# Design review: an antibody Fv against Georgenia glutaredoxin

The binder covers a helix of Georgenia glutaredoxin and the strands beside it, a surface where hydrophobic side chains lie next to polar and charged ones. Every structure and binding outcome described here comes from prediction, and none has been measured.

Target sequence: MTTRITIVTTPVCHFQEEVRQTLDALARDYPLEVREVALDSREGHALVNAHRPAMMPLVLVDDVYLSEGPLARRSLEGLLLARHEAVPAGR

Starting design: VH: EVQLVESGGGLVQPGRSLTLSCGASGFTFSKYDMHWVRQAPGKGLEWVSGIESDGEDTGYADSVKGRFIISRDNAKNSLYLHMRSLTAEDTALYYCAKDKTGHIYAGLKLDYWGQGTLVTVSS VL: QSVLTQPPSVSAAPGQKVAISCSGSTSNIGWMLVSWYQQFPGTAPKLLLYDNNKRPSGIPDRFSGSKSGTSATLGITGLQTGDEAVYFCSTWDVTLDIGLFGGGTKLTVL

Backbone model:
């Protein structure tokens, strides 16, 4: 609803499961929409052609490039906090 | 009454190592992220490294990755920067700085700074 | 090294106003909160503004901040000769996973 995450994935990638786990954990605490796009789809090809990542997975936030390969949780959580003037933690 | 006091700077030859220390007082050290920021003579500020309040997570500027290690000892209220493979480009005044936050970066909010310790790398 | 671009210098007369720009990208100024620092010669930097526009205790309200898109602006009104300093913007870059400072802007009060 608030932040859209797109992850472009391949069948074989060492970082992919760790990235999925990070996104799943953040989705519990923040309003995220996470969608997974296979590289071998029309959309996946278009995204890879547009962003030209050297590593997978490719991660976008609101259709803007965030990362490729490993994902730094601290930086992504910082982004989510900065979008939220008051964090609704401890409700 | 917050105080940050850096030490350990000096003149070193290229390729050598040096460890900087920062003693903290006047606040609960273990609650806040800490950073090293450097300023070459006559130049601007460059973020060097940061460490989370509990020491579990660290970050480095590209120019120092693989050569510098940040650490903290919360029992001693101390922050450290171990610098290896020093070059002339590392010559700078090194500041210890306290972040207003202690968990997740949402921006750099460095509310207290030390006076700095000078590192000169010259043959 | 600086991803954040500031003009190298600005000047204005006492009592006038000035704006200092800081230009970045989506992964830093666009997404993250901006801080500003004031540095007098021979001293450590001092936090002037944080969270785009918030003033720490002791900073007068003639210092203000704003952000639009990937640019941030420090505004100073009622300029005083004591405002002569170098001003730095700063923020986090989520994609690079590093802290950033702008190159600094020297303010001269003529």
């Amino acid at each position: 609803m608030t932040t859209r995450i797109t992850i472009v994935t391949t069948p074989v990638c060492h970082f992919q499961e760790e990235v999925r786990q990070t996104l799943d954990a953040l989705a519990r605490d923040y309003p995220l929409e996470v969608r997974e796009v296979a590289l071998d789809s029309r959309e996946g090809h278009a995204l890879v052609n547009a962003h030209r990542p050297a590593m997978m997975p490719l991660v976008l936030v609101d259709d803007v490039y965030l990362s490729e390969g490993p994902l730094a949780r601290r930086s992504l959580e910082g982004l989510l906090l900065a979008r939220h003037e008051a964090v609704p933690a401890g409700r | 009454e917050v105080q940050l006091v850096e030490s350990g700077g000096g003149l070193v030859q290229p390729g050598r190592s040096l460890t900087l220390s920062c003693g903290a007082s006047g606040f609960t050290f273990s609650k806040y992220d800490m950073h090293w920021v450097r300023q070459a003579p006559g130049k601007g500020l460059e973020w060097v490294s940061g460490i989370e309040s509990d020491g579990e997570d660290t970050g480095y500027a590209d120019s120092v990755k693989g050569r510098f290690i940040i650490s903290r000892d919360n029992a001693k209220n101390s922050l450290y920067l171990h610098m290896r493979s020093l070059t002339a480009e590392d010559t700078a005044l090194y500041y210890c700085a306290k972040d207003k936050t202690g968990h997740i970066y949402a921006g750099l909010k460095l509310d207290y700074w030390g006076q700095g310790t000078l590192v000169t790398v010259s043959s | 090294q600086s991803v954040l671009t500031q003009p190298p210098s600005v000047s204005a007369a006492p009592g006038q106003k000035v704006a200092i720009s800081c230009s970045g990208s989506t992964s830093n100024i666009g997404w993250m909160l901006v801080s500003w620092y004031q540095q007098f010669p021979g001293t450590a930097p001092k936090l002037l503004l944080y969270d785009n526009n918030k003033r720490p205790s002791g900073i007068p309200d003639r210092f203000s901040g704003s952000k639009s898109g990937t640019s941030a602006t420090l505004g100073i009104t009622g300029l005083q000769t004591g405002d002569e300093a170098v001003y730095f913007c700063s923020t986090w870059d989520v994609t690079l996973d590093i802290g950033l400072f702008g190159g600094g802007t020297k303010l001269t009060v003529l």

Binder residues carry H: for the heavy chain or L: for the light chain, and target residues have no prefix. Numbering is sequential along each chain and follows no antibody scheme. Each candidate is made from the baseline, the best design so far, and compared with it.

## 1. Alanine in CDR-H3

H:Ala106 to Val is predicted to be a roughly neutral change. The alanine only grazes Gly78 and Ala82 on the target helix, while the larger valine rests against Leu81. The new hydrophobic contact brings no clear advantage, and the baseline stays.

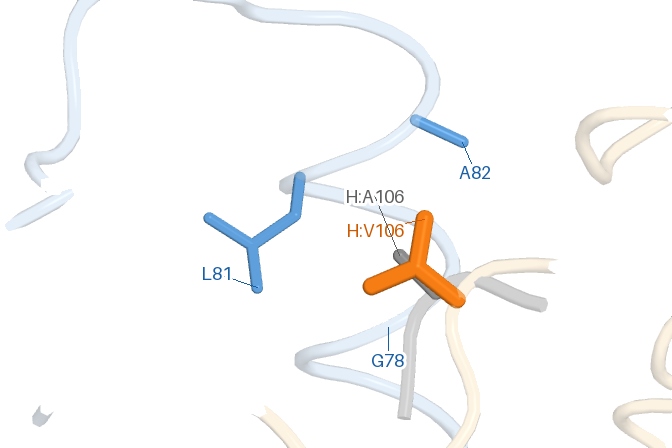
H:Ala106 to Val near Gly78, Leu81 and Ala82, with the old side chain gray, the new one orange and target residues blue. Dashes in these pictures mark polar contacts in a single prediction; a bond that most other predictions lack is treated as absent in the text.

## 2. Aspartate in CDR-L3

The thing to know about L:Asp93 to Thr is that it weakens the predicted interaction. The aspartate has no steady contact with the target, yet the variant cannot be placed confidently. Contacts do not explain the result, though the aspartate may help shape its loop. It is retained.

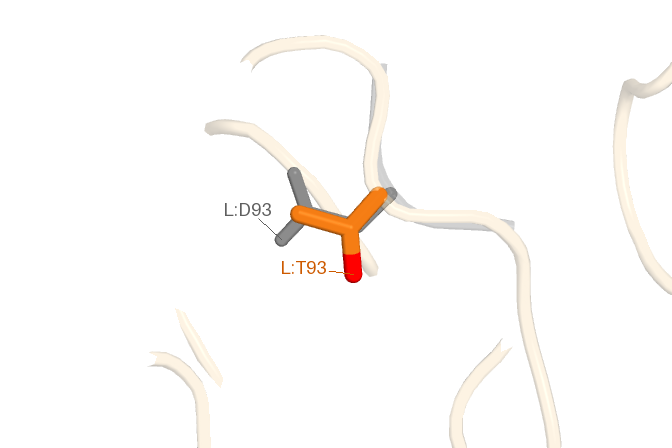
L:Asp93 to Thr, with no target residue close enough to draw.

## 3. Aspartate in CDR-H2

With H:Asp57 to Tyr, modelled binding deteriorates versus the baseline. The aspartate lies against Arg74 and forms a salt bridge with it, whereas tyrosine leaves the binding geometry uncertain. A bulky neutral ring probably cannot replace that charge pairing, and the mutation is dropped.

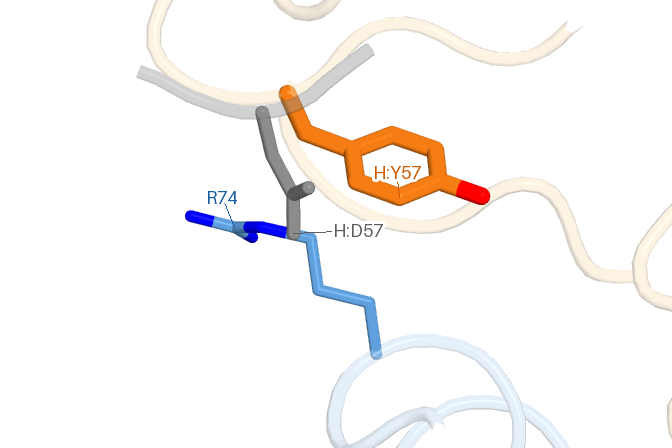
H:Asp57 to Tyr beside Arg74.

## 4. Isoleucine in CDR-H3

The H:Ile104 to Phe variant's predicted affinity stays about level with the baseline. Isoleucine touches Glu77 and Leu81, while phenylalanine finds no steady partner. Elsewhere, H:Tyr105 gains contact with Gly78 and L:Leu33 with Ala86, and L:Val94 loses Leu79. These shifts may offset one another. Isoleucine stays.

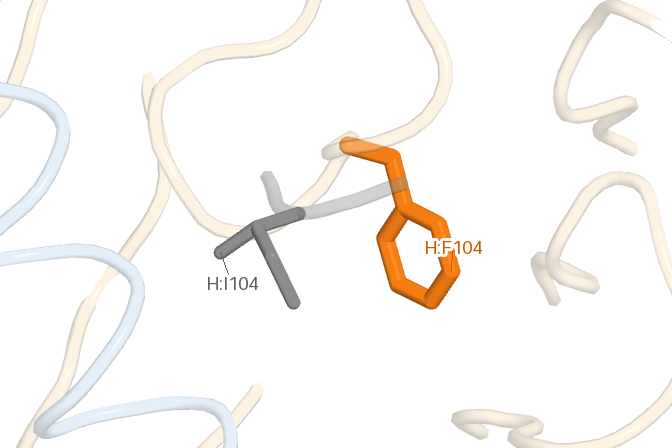
H:Ile104 to Phe, with the old binder laid onto the new pose and no target residue near enough to draw.

## 5. Tyrosine in CDR-H3

For predicted binding, H:Tyr105 to Asp is detrimental. Tyrosine both lies against Arg74 and hydrogen-bonds to it, while the variant has no dependable pose. Although aspartate complements arginine in charge, it probably lacks the reach and flat surface of the ring. The baseline stands.

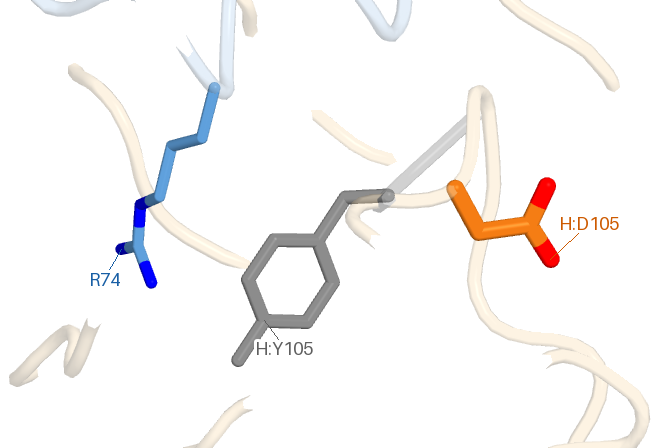
H:Tyr105 to Asp beside Arg74.

## 6. Tyrosine in CDR-H3 and valine in CDR-L3

Modelling H:Tyr105 to Phe together with L:Val94 to Met suggests poorer binding. Phenylalanine lacks the hydroxyl that tyrosine can offer Arg74, and methionine puts a longer chain where valine meets Leu66, Ser75 and Leu79. The resulting complex is uncertain, and either mutation could be responsible. Neither is kept.

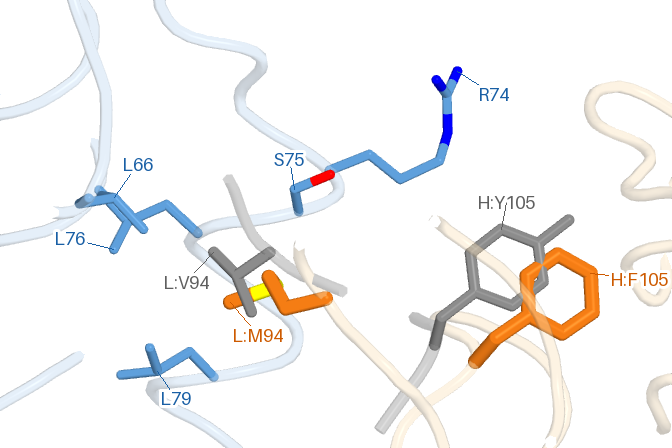
L:Val94 to Met and H:Tyr105 to Phe, with Leu66, Arg74, Ser75, Leu76 and Leu79.

## 7. Leucine in CDR-L1

L:Leu33 to Pro is expected to make a worse binder. Leucine sits against Ala82, but with proline no reliable arrangement emerges. Proline offers less reach and restricts the backbone, either of which could disturb the loop's fit to the helix. The mutation is set aside.

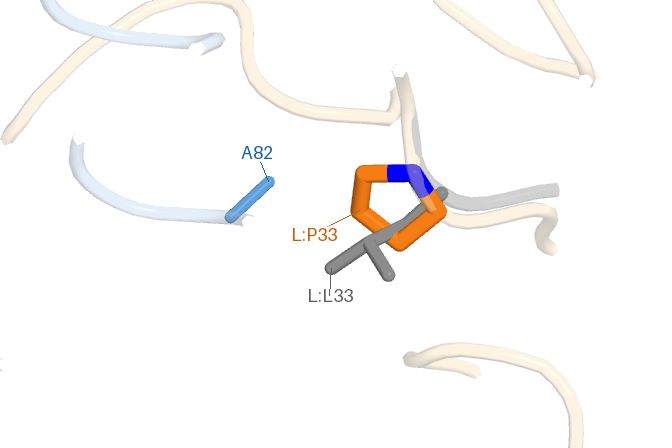
L:Leu33 to Pro near Ala82.

## 8. Isoleucine in CDR-H3 and threonine in CDR-L3

The thing to know about H:Ile104 to Leu with L:Thr95 to Asp is that the pair weakens the computed interaction. In the baseline, isoleucine meets Glu77 and Leu81, while threonine touches Tyr65 and hydrogen-bonds to the Leu66 backbone. The variant's contacts cannot be read with confidence. A carboxylate may suit that strand poorly, but neither mutation is tested alone, and both are dropped.

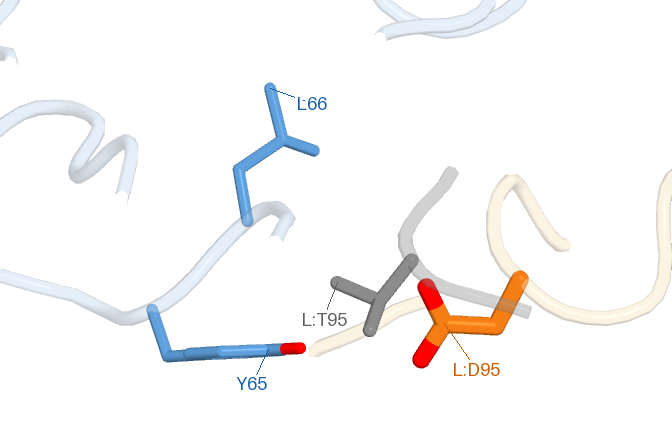
L:Thr95 to Asp beside Tyr65 and Leu66.

## 9. Tyrosine in CDR-H3

With H:Tyr105 to His, predicted binding holds about steady. Histidine keeps both the packing and the hydrogen bond with Arg74, suggesting that a polar ring is what serves here. H:Glu52 gains contact with Arg74 and H:Ala106 with Ala82, while H:Thr58 loses its backbone hydrogen bond to Arg74. The baseline keeps tyrosine.

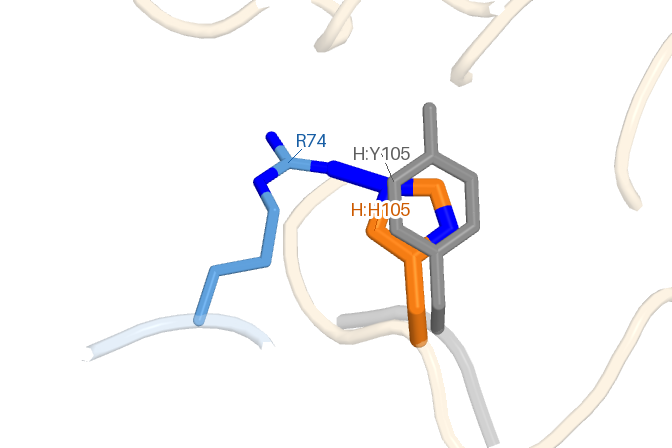
H:Tyr105 to His beside Arg74.

## 10. Methionine in CDR-L1

The L:Met32 to Gly variant's predicted affinity sinks below the baseline. Methionine covers Gly78 and Leu79, and without it the binder's placement is unclear. Glycine probably leaves this nonpolar stretch of helix uncovered and may also loosen the loop. Methionine stays.

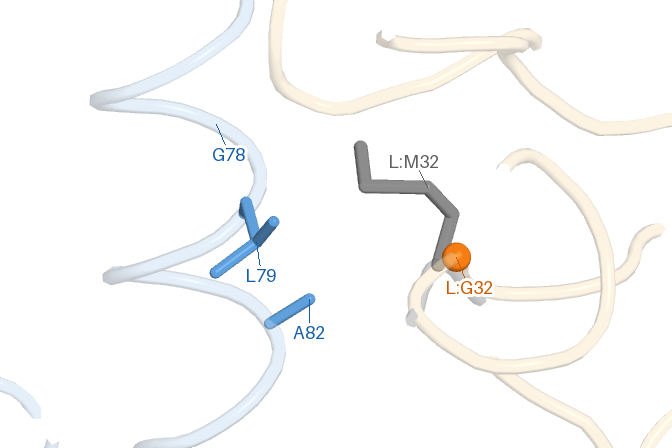
L:Met32 to Gly near Gly78, Leu79 and Ala82, with the variant laid onto the earlier design's pose.

## 11. Threonine in CDR-H2 and glycine in CDR-L1

For modelled binding, H:Thr58 to Gln combined with L:Gly30 to Gln is beneficial. H:Gln58 makes the same backbone hydrogen bond to Arg74 as threonine, and L:Gln30, like glycine, has no steady target contact. L:Thr26 loses its contact with Val64. These contacts do not explain the gain, and neither mutation can be credited alone. Both enter the baseline.

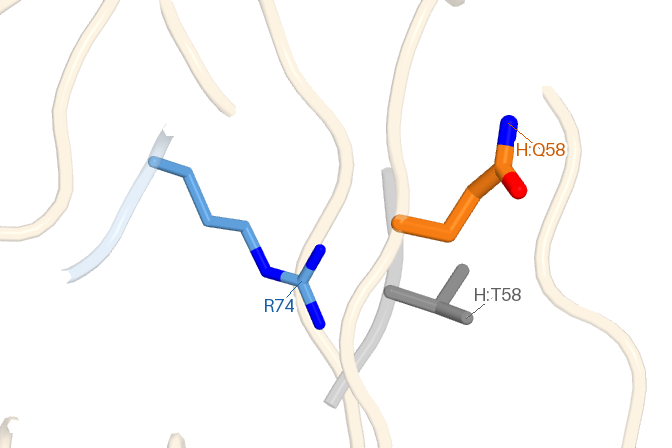
H:Thr58 to Gln beside Arg74.

## 12. Leucine in CDR-L1

Modelling L:Leu33 to Asn suggests poorer binding. A polar amide replaces the hydrophobic side chain that meets Ala82, and no trustworthy pose results. Taken with the proline result, this suggests that the position needs a substantial nonpolar surface reaching the helix. Asparagine is not kept.

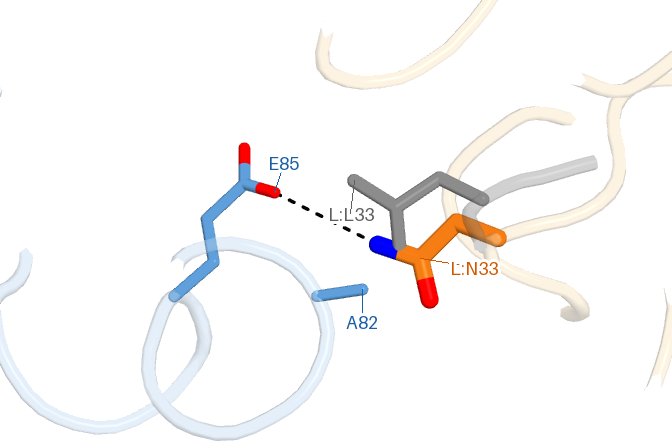
L:Leu33 to Asn near Ala82 and Glu85.

## 13. Glycine in CDR-H3

H:Gly107 to Arg is predicted to make a better binder. Glycine has no steady target contact, whereas arginine runs along Leu81 and forms a salt bridge with Glu85. The added charge pair is a plausible source of the gain. Nearby, H:Tyr105 picks up the hydrogen bond to Arg74 also seen in the starting design, while H:Asp57 loses packing against Arg74 and H:Ala106 against Gly78. Arginine is carried forward.

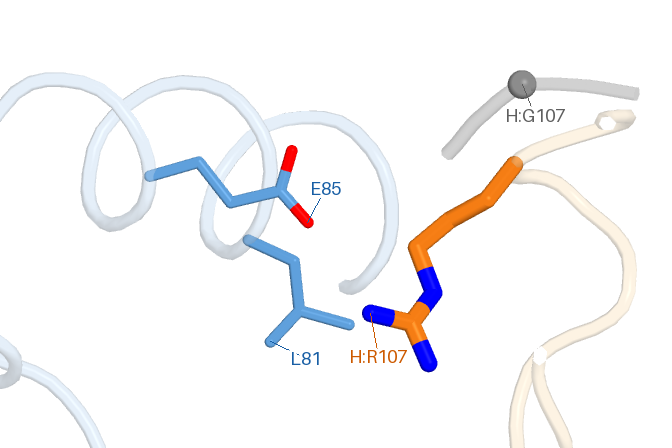
H:Gly107 to Arg with Leu81 and Glu85.

## 14. Leucine in CDR-L1

The thing to know about L:Leu33 to Trp is that it strengthens the predicted interaction. Leucine reaches only Ala82, while tryptophan spreads over Gly78, Leu81 and Ala82 and hydrogen-bonds to Glu85. The target's small glycine and alanine probably leave room for a broad ring, giving coverage that proline and asparagine cannot supply. Tryptophan joins the baseline.

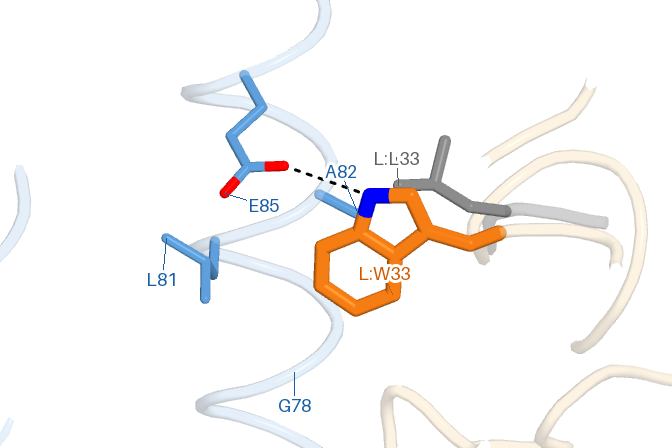
L:Leu33 to Trp with Gly78, Leu81, Ala82 and Glu85.

## 15. Tryptophan in CDR-L3

With L:Trp92 to Phe, computed binding deteriorates sharply. Tryptophan hydrogen-bonds to Ser75, but phenylalanine, which has no donor in its ring, merely rests against it. A new backbone hydrogen bond from L:Val94 to Ser75 does not compensate. The indole's NH, its size or both appear important, and tryptophan stays.

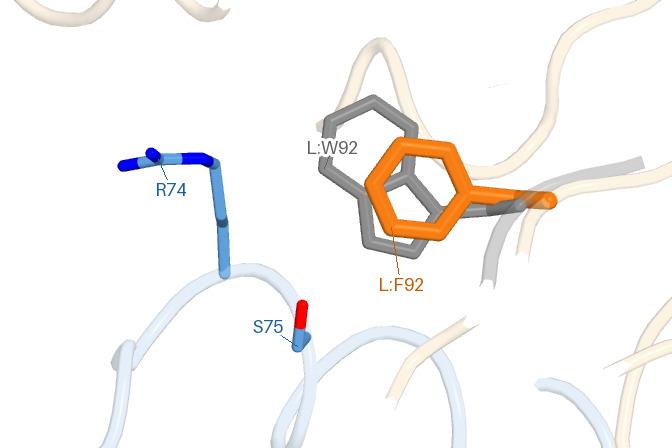
L:Trp92 to Phe beside Arg74 and Ser75.

## 16. Valine in CDR-L3

The L:Val94 to Gln variant's predicted affinity sinks far below the baseline. Valine nestles against Leu66 and Ser75, where strand meets helix, and the glutamine variant has no well-defined placement. A longer, polar side chain probably fits this junction badly. The earlier methionine pair is consistent with a size limit, though it cannot establish one. Valine is retained.

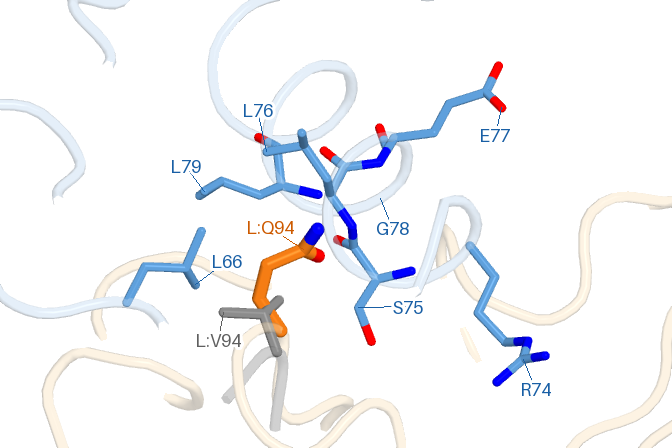
L:Val94 to Gln near Leu66 and Arg74 through Leu79, with the variant laid onto the earlier design's pose.

## 17. Tryptophan in CDR-L3

For predicted binding, L:Trp92 to Ser is strongly detrimental. The indole that bonds to Ser75 is removed, and the complex can no longer be modelled with confidence. Serine can donate a hydrogen bond but is probably too short. Since phenylalanine also fares badly, the site seems to need bulk and a donor together. The baseline is unchanged.

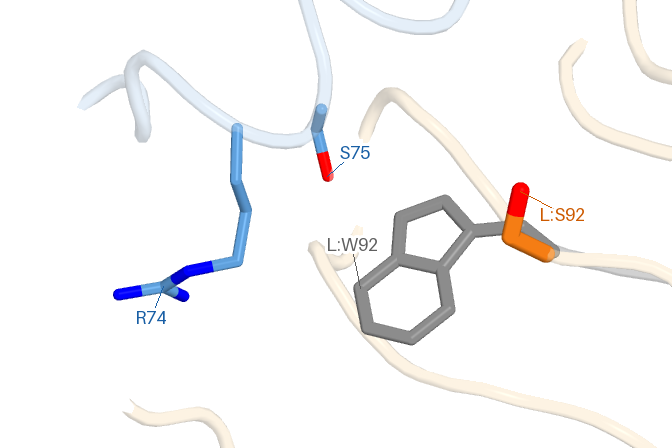
L:Trp92 to Ser near Arg74 and Ser75, with the variant laid onto the earlier design's pose.

## 18. Alanine in CDR-H3

Modelling H:Ala106 to Val on the present baseline suggests better binding. Alanine now only brushes Arg74, and valine's extra methyl groups settle against it. The same mutation is neutral in candidate 1, where it meets Leu81 instead. The intervening mutations, perhaps the adjacent H:Arg107, may have changed how the loop sits. Valine is kept.

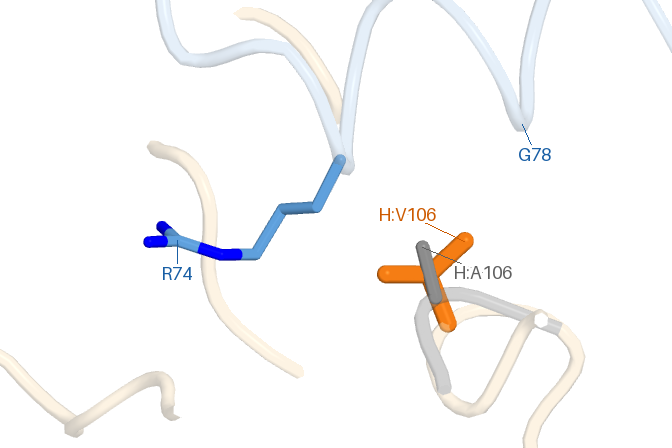
H:Ala106 to Val near Arg74 and Gly78.

## The final design

Candidate 18 is the best design overall, with a confidently modelled interface and far better predicted binding than the start. It carries H:Thr58 to Gln, H:Ala106 to Val, H:Gly107 to Arg, L:Gly30 to Gln and L:Leu33 to Trp.

Final sequence: VH: EVQLVESGGGLVQPGRSLTLSCGASGFTFSKYDMHWVRQAPGKGLEWVSGIESDGEDQGYADSVKGRFIISRDNAKNSLYLHMRSLTAEDTALYYCAKDKTGHIYVRLKLDYWGQGTLVTVSS VL: QSVLTQPPSVSAAPGQKVAISCSGSTSNIQWMWVSWYQQFPGTAPKLLLYDNNKRPSGIPDRFSGSKSGTSATLGITGLQTGDEAVYFCSTWDVTLDIGLFGGGTKLTVL

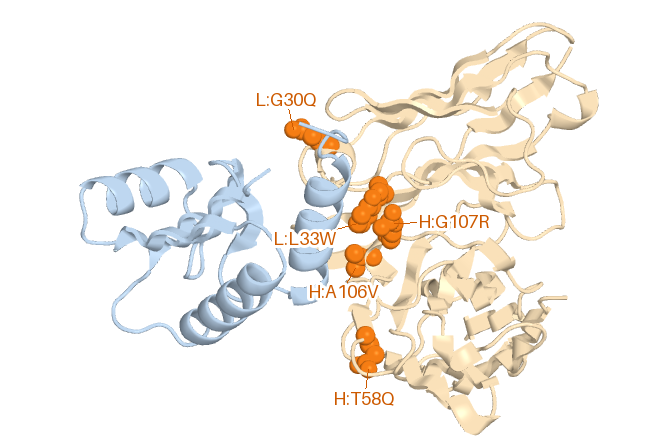
The whole final complex, with the target pale blue, the binder pale orange and side chains that differ from the start as orange spheres.

## What this target wants from a binder

The predictions favor surrounding Arg74 with both charge and packing. H:Asp57 and L:Asp97 supply salt bridges, H:Gln58 a backbone hydrogen bond, and H:Val106 a compact nonpolar surface. H:105 suits a ring that can hydrogen-bond, with tyrosine and histidine about equal where compared. Next door, Ser75 bonds to L:Asp97 and to L:Trp92, whose indole is strongly preferred.

Farther along the helix, the models favor broad hydrophobic cover of Gly78, Leu79, Leu81 and Ala82 by L:Met32 and L:Trp33, with a long, positive side chain at H:107 to meet Glu85. Toward the strands, L:Trp31 covers Val61 and Val64, L:Thr95 bonds to the Leu66 backbone, and L:94 suits a small hydrophobic residue.

The predictions argue against tyrosine at H:57, aspartate at H:105, glycine at L:32, proline or asparagine at L:33, and especially a smaller residue at L:92 or glutamine at L:94. They also favor keeping L:Asp93 despite its lack of steady target contact, and revisiting a neutral mutation once its neighbours have changed.